# Reading a nanobody interface on AcrR

The starting design is a nanobody that sits against a largely helical face of AcrR, an HTH-type transcriptional regulator from Pseudovibrio.

Target sequence: MLQGKQKRAQETRQRILVAATNLFNEGNFNAVSTESIAEQANVSKGTLFAHFGDKLGLFAEIGLKELKTCVDSCQEAAKSSPLNGRDLLNQSLMEILEYFENQPEFLRIFIDVAGWEKGIRAENFVNVAISIDTLFQSIVERGQQDKSIRPIDPKLGAVSVRAFMIHVAIGRVCGEYKDTQEQHAEVQKLLSLVL

Starting nanobody: QLQLVESGGGLVQAGGSLRLSCTASGFKYVAGWFRQGPGKEREFVASIRSATGTTYYADSVKGRFTISRDNAKNTLYLQMNSLKSEDTAVYYCATSKTPADTGLLPGDYAYWGKGTRVTVSS

This is the structural model for those sequences.
Amino acid sequence: MLQGKQKRAQETRQRILVAATNLFNEGNFNAVSTESIAEQANVSKGTLFAHFGDKLGLFAEIGLKELKTCVDSCQEAAKSSPLNGRDLLNQSLMEILEYFENQPEFLRIFIDVAGWEKGIRAENFVNVAISIDTLFQSIVERGQQDKSIRPIDPKLGAVSVRAFMIHVAIGRVCGEYKDTQEQHAEVQKLLSLVL
Amino acid sequence: QLQLVESGGGLVQAGGSLRLSCTASGFKYVAGWFRQGPGKEREFVASIRSATGTTYYADSVKGRFTISRDNAKNTLYLQMNSLKSEDTAVYYCATSKTPADTGLLPGDYAYWGKGTRVTVSS
Repeated sequence: MLQGKQKRAQETRQRILVAATNLFNEGNFNAVSTESIAEQANVSKGTLFAHFGDKLGLFAEIGLKELKTCVDSCQEAAKSSPLNGRDLLNQSLMEILEYFENQPEFLRIFIDVAGWEKGIRAENFVNVAISIDTLFQSIVERGQQDKSIRPIDPKLGAVSVRAFMIHVAIGRVCGEYKDTQEQHAEVQKLLSLVL
Repeated sequence: QLQLVESGGGLVQAGGSLRLSCTASGFKYVAGWFRQGPGKEREFVASIRSATGTTYYADSVKGRFTISRDNAKNTLYLQMNSLKSEDTAVYYCATSKTPADTGLLPGDYAYWGKGTRVTVSS
């Protein structure tokens, strides 16, 4: 009986996630209503709020999951890549920056760490942030072994990569770059100052 | 909605070459080519990462086919050389809606073209 109730609740949660993912990717955050999500998921608004709290919480959870997918893909690519550490770092940055370019509303949530999220959302945010830093640190260490990256503290190297990544992601959303190539060139120039 | 339109299919002799094109309003994360032969399931042919240009190929086409993309024209290409009768199929282009790994599985893709037929005669 308890397992059956937990299974049904998870199935309901997944229907809401699928519906919201489809709607947010077809529109933008402001254009998508909780009513339309509930209707597509075949649930009441009350059920939606019971599972996710509000529209922002639902959007954040989807964005964190999708960003984690980007990071995991980069980690898997690194295992079989013949690239040196510097080139692998640039490749990983291009993949993650593409996500922020396609989801500028999520970028705002991702950089607003100060006080809008508590509990499970904060934990999920921390887990993704750790995954990003773990990825970057592992690539910095690889580049130090193959001499494509300077012999610096690899944890500080990872933090520097993340700092420059966020900087150029914001710049892209703010219209400071003509195209993706200009953004990628800028982050590579910034990284050359420290790596 | 995102629309994908394939072109360039046709009849070609074994050993010949053909270039398929797929025009879209935009490719996201991963784009790829799949094919479906008579009585067979849709199978992976090649994929390309939007951001990096990293490519992946099925073993059966590696060395003979080249996937590429022209960002200025929003066009995905499949250059097919040294064609064999077993390459006869309807070829579909596709792109993902959300982040994907290598793009080897049909489930990684949300948007599909209607297909273009390639027939390789002996």

Every structure and outcome here rests on a computer's assessment of a predicted interface, not on measurement. Numbering is sequential along each chain, with no antibody scheme, and residues are the binder's unless marked as the target's.

Y29 lies against target E98, Y99 and N102. The stretch from R49 to T54 meets target Q91, M94, E95 and E98. K97, T98, P99 and D101 together reach target N22, N25, E66, T69, C70, S73 and Y99. Each round compares a variant with the incumbent, the best design so far.

## Beside target E95

Q: In round 1, is T52→S expected to keep, gain or lose binding?

A: It is likely to gain, and it becomes the incumbent. Serine keeps threonine's contacts with target Q91 and E95, including the hydrogen bond to E95, and adds a backbone hydrogen bond there. Elsewhere, K28 meets target N102, and D101 gains a backbone hydrogen bond to target S73. Shedding a methyl group may let the loop settle better.

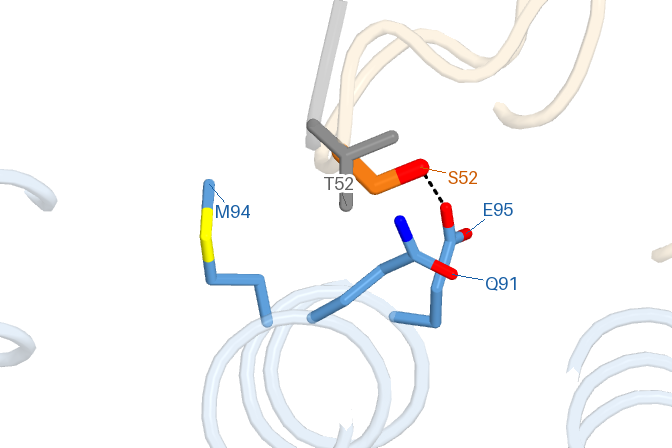
T52→S beside target Q91, M94 and E95, with the old side chain gray, the new one orange and target residues blue. Dashes in these pictures mark polar contacts in a single prediction; a bond that most other predictions lack is treated as absent in the text.

Q: Are R49→L and S52→N, in round 2, expected to increase affinity?

A: No, a large decrease is expected. In the incumbent, R49 forms a salt bridge with target E95 and S52 hydrogen bonds to it. The variant cannot be placed reliably. Losing the charge or enlarging position 52 could each be responsible.

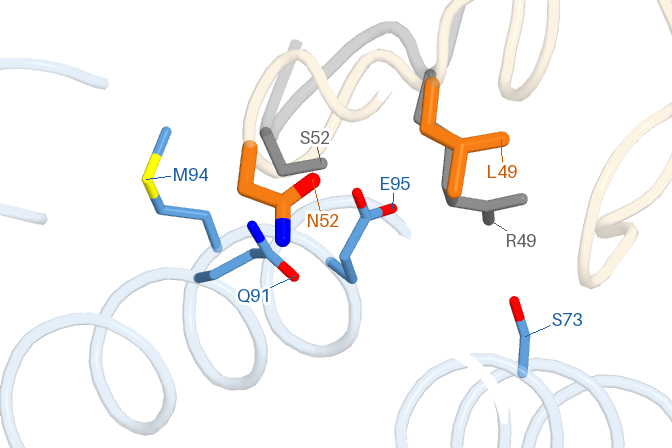
R49→L and S52→N, overlaid on the incumbent's pose, near target S73, Q91, M94 and E95.

## Around target N102 and S73

Q: Suppose Y29→S and D101→R are present in round 3. Would the binder be poorer?

A: Yes, it is predicted to be far poorer. Y29 rests on target E98, Y99 and N102, and D101 hydrogen bonds to target S73. One replacement removes a ring and the other reverses a charge. No dependable pose emerges, and their effects cannot be separated here.

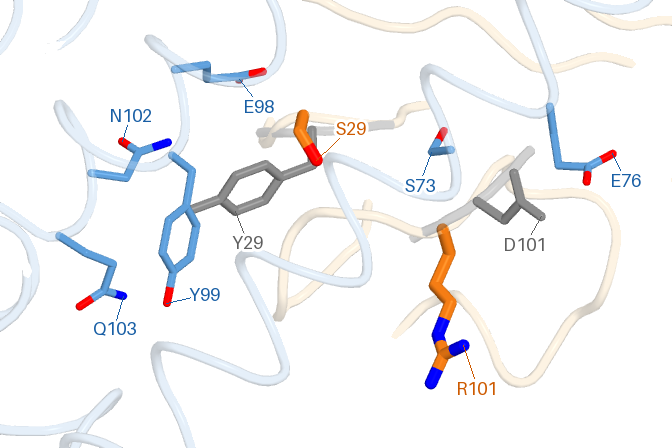
Y29→S and D101→R, overlaid on the incumbent's pose, near target S73, E76, E98, Y99 and N102.

Q: In round 4, which way does D101→V shift affinity?

A: Downward; affinity likely drops sharply. Valine's side chain cannot hydrogen bond to target S73 as aspartate can. The variant's placement is uncertain, but this site may prefer a short polar group.

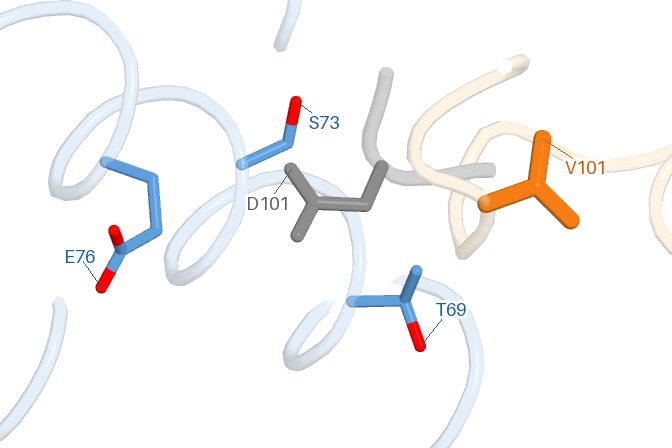
D101→V, overlaid on the incumbent's pose, near target T69, S73 and E76.

Q: Should round 5's Y29→I keep, gain or lose binding?

A: It is likely to lose heavily. Tyrosine offers a broad ring to target E98, Y99 and N102, plus a hydrogen bond to N102. Isoleucine yields no trustworthy pose, which suggests that hydrophobicity alone is not enough.

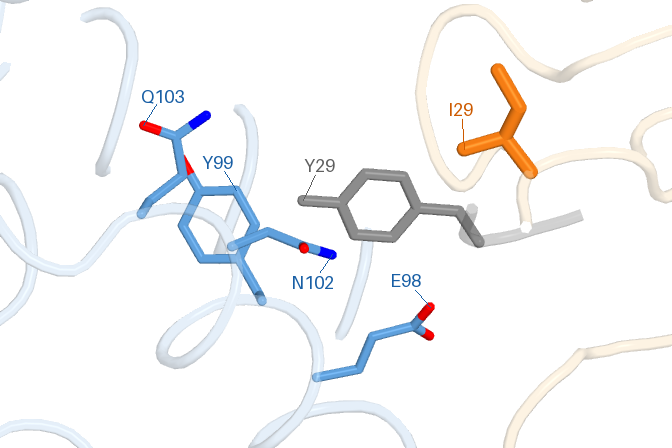
Y29→I, overlaid on the incumbent's pose, near target E98, Y99, N102 and Q103.

## Across the helices bearing target C70 and E98

Q: In round 6, are A51→N and T54→S expected to raise affinity?

A: No, a steep fall is expected. A51 fits against target M94, E95 and E98, and T54 hydrogen bonds to target Q91. Asparagine may crowd alanine's space, but the new contacts are unknown and serine may share the blame.

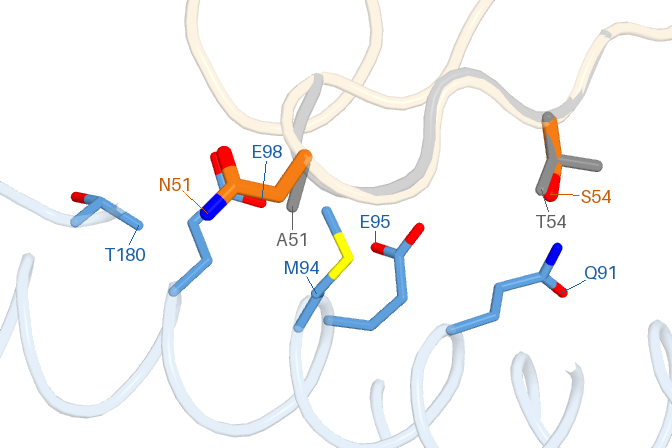
A51→N and T54→S, overlaid on the incumbent's pose, near target Q91, M94, E95 and E98.

Q: Suppose round 7 brings P99→W. Would binding be poorer?

A: Yes, much poorer in the prediction. Proline nestles against target E66, T69, C70 and Y99. Tryptophan trades target E66 for S73, while D101 loses its packing and backbone hydrogen bond to that serine. The bulky ring seems to disturb a site suited to a compact one.

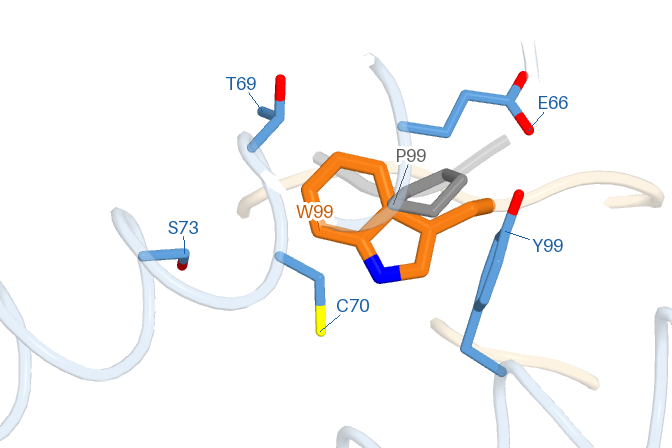
P99→W among target E66, T69, C70, S73 and Y99.

Q: In which direction does S50→R move affinity in round 8?

A: Upward; affinity likely rises, and this variant becomes the incumbent. Both the outgoing serine and the arginine only graze target E98, and D101 loses its hydrogen bonds to target S73. Positive charge may suit this acidic patch, but the contacts do not explain the gain.

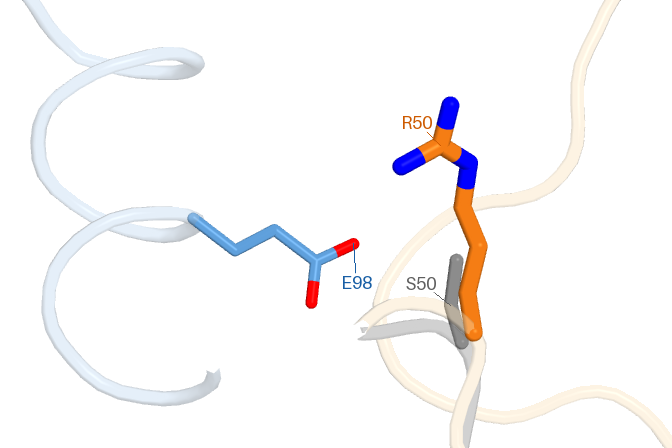
S50→R beside target E98.

Q: With K28→Q and P99→L in round 9, is binding kept, gained or lost?

A: Much is likely lost. K28 touches target N102, and P99 fills its site by target C70 and Y99, whereas the variant finds no convincing pose. Losing proline's rigidity may matter, as may losing lysine's charge.

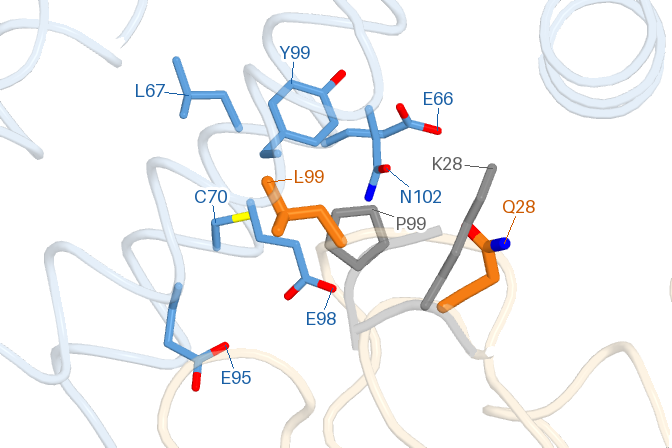
K28→Q and P99→L, overlaid on the incumbent's pose, near target E66, C70, Y99 and N102.

Q: Are round 10's R50→W and A100→P expected to increase affinity?

A: Yes, an increase is expected, and both pass into the incumbent. Position 50 still only brushes target E98. Alanine skims target T69 and S73, and proline just T69. R49 gains a hydrogen bond to target S73 and loses its salt bridge, while S52 reaches target M94. Y29 loses its hydrogen bond to target N102, and A51 its contact with target E95. With so little direct contact, the benefit may be indirect, perhaps through a stiffer loop.

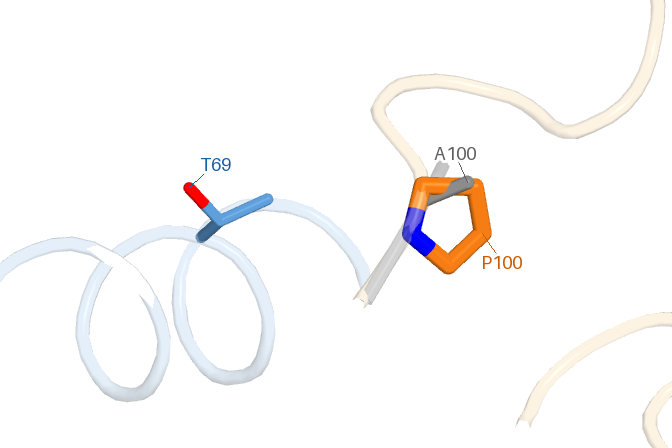
A100→P beside target T69.

## Along target Q91 to E98

Q: Suppose R49→K and S52→D appear in round 11. Would the binder be poorer?

A: Yes, it is computed to be far poorer. R49 spans target S73 and E95, and S52 hydrogen bonds to that glutamate. The variant has no reliable placement. Aspartate may repel target E95, and lysine may not reproduce arginine's reach.

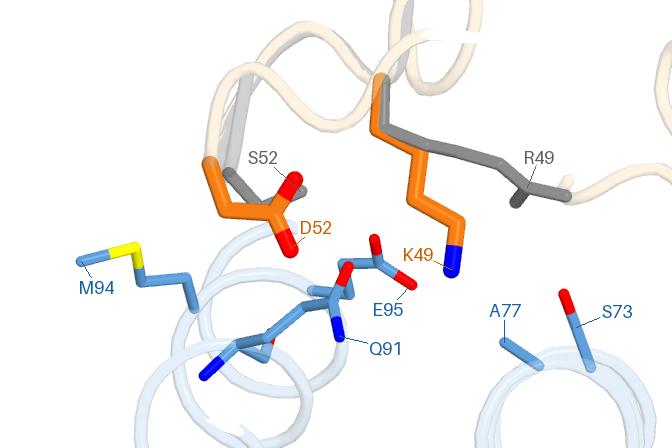
R49→K and S52→D, overlaid on the incumbent's pose, near target S73, Q91, M94 and E95.

Q: Which way does W50→R shift affinity in round 12?

A: Neither way; affinity is likely about unchanged, and the incumbent keeps W50. Where tryptophan hardly meets target E98, arginine packs against it and forms a salt bridge. Hydrogen bonds from Y29 and S52 also return, yet these extra contacts bring no evident benefit. Since either residue serves at position 50, A100→P probably accounts for round 10's gain.

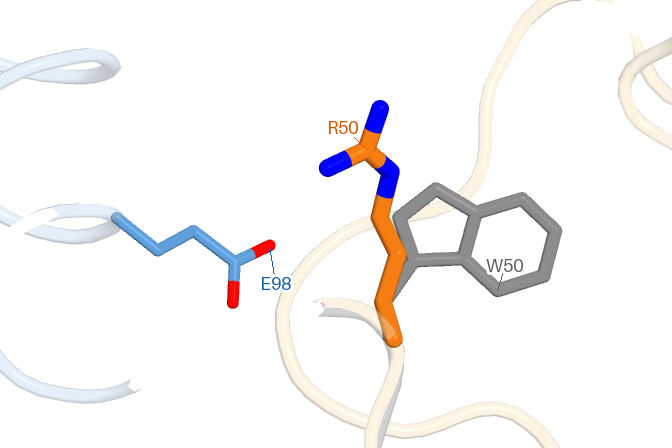
W50→R beside target E98.

Q: In round 13, is S52→T expected to keep, gain or lose binding?

A: It is likely to lose. Threonine keeps serine's contacts with target Q91, M94 and E95, and R49 regains its salt bridge, so the contacts leave the loss unexplained. The preference for serine does agree with round 1.

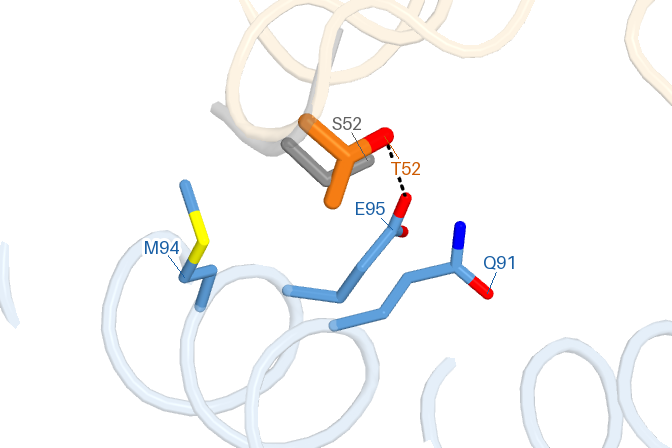
S52→T beside target Q91, M94 and E95.

## Around target E66 and Y99

Q: Are T54→Y and P99→F expected to raise affinity in round 14?

A: No, a large drop is expected. Tyrosine leans on target Q91 without threonine's hydrogen bond. Phenylalanine keeps target T69 and C70 but gives up target E66 and Y99, and K97 loses its hydrogen bond to target N22. This echoes round 7, although either replacement could contribute.

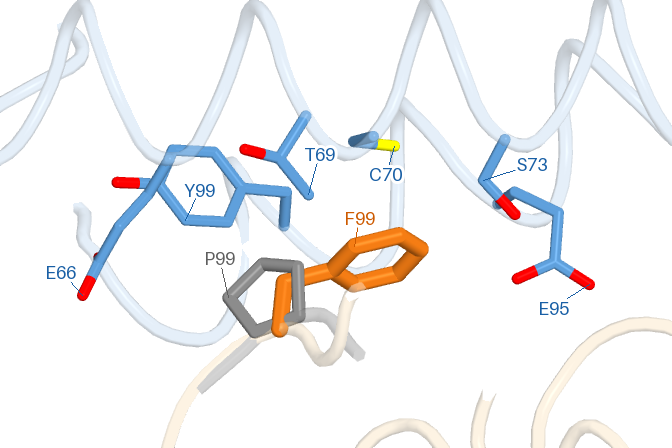
P99→F near target E66, T69, C70 and Y99.

Q: Suppose round 15 carries Y29→R and T98→S. Would binding be poorer?

A: Yes, far poorer by prediction. The pair removes the ring lying against target Y99 and trims the threonine touching target E66. No credible pose results. Round 5 makes the lost tyrosine a suspect without clearing T98→S.

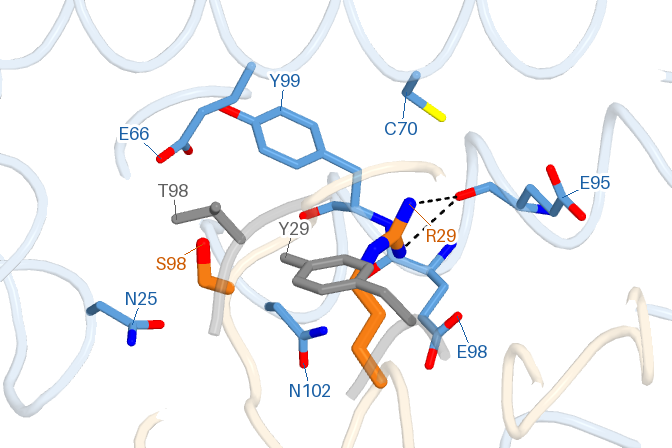
Y29→R and T98→S, overlaid on the incumbent's pose, near target E66, E98, Y99 and N102.

## The whole interface

The best design overall comes from round 10. It differs from the start by S50→W, T52→S and A100→P, and is predicted to bind far better.

Final nanobody: QLQLVESGGGLVQAGGSLRLSCTASGFKYVAGWFRQGPGKEREFVASIRWASGTTYYADSVKGRFTISRDNAKNTLYLQMNSLKSEDTAVYYCATSKTPPDTGLLPGDYAYWGKGTRVTVSS

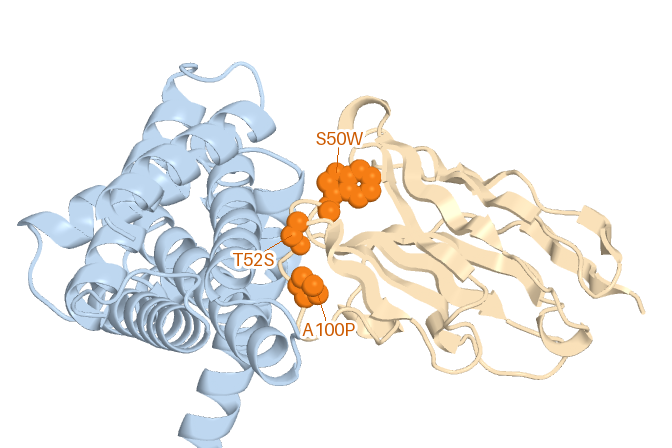
The final complex, with the target pale blue, the binder pale orange and the changed side chains W50, S52 and P100 as orange spheres.

The predictions favor tyrosine at 29 against target E98, Y99 and N102, a small serine at 52 hydrogen bonding to target E95, and a compact proline at 99 among target E66, T69, C70 and Y99. Proline also appears helpful at 100, perhaps by shaping the loop, while position 50 accepts tryptophan or arginine.

They also favor keeping K28, R49, A51, T54 and T98, though these are replaced only in paired changes. K97 contacts target N22 and N25 and is untested. D101 seems worth keeping, given the predicted loss with valine, even though it is not among the final contacts. The replacements to avoid are those that remove the ring at 29 or add bulk at 52 or 99.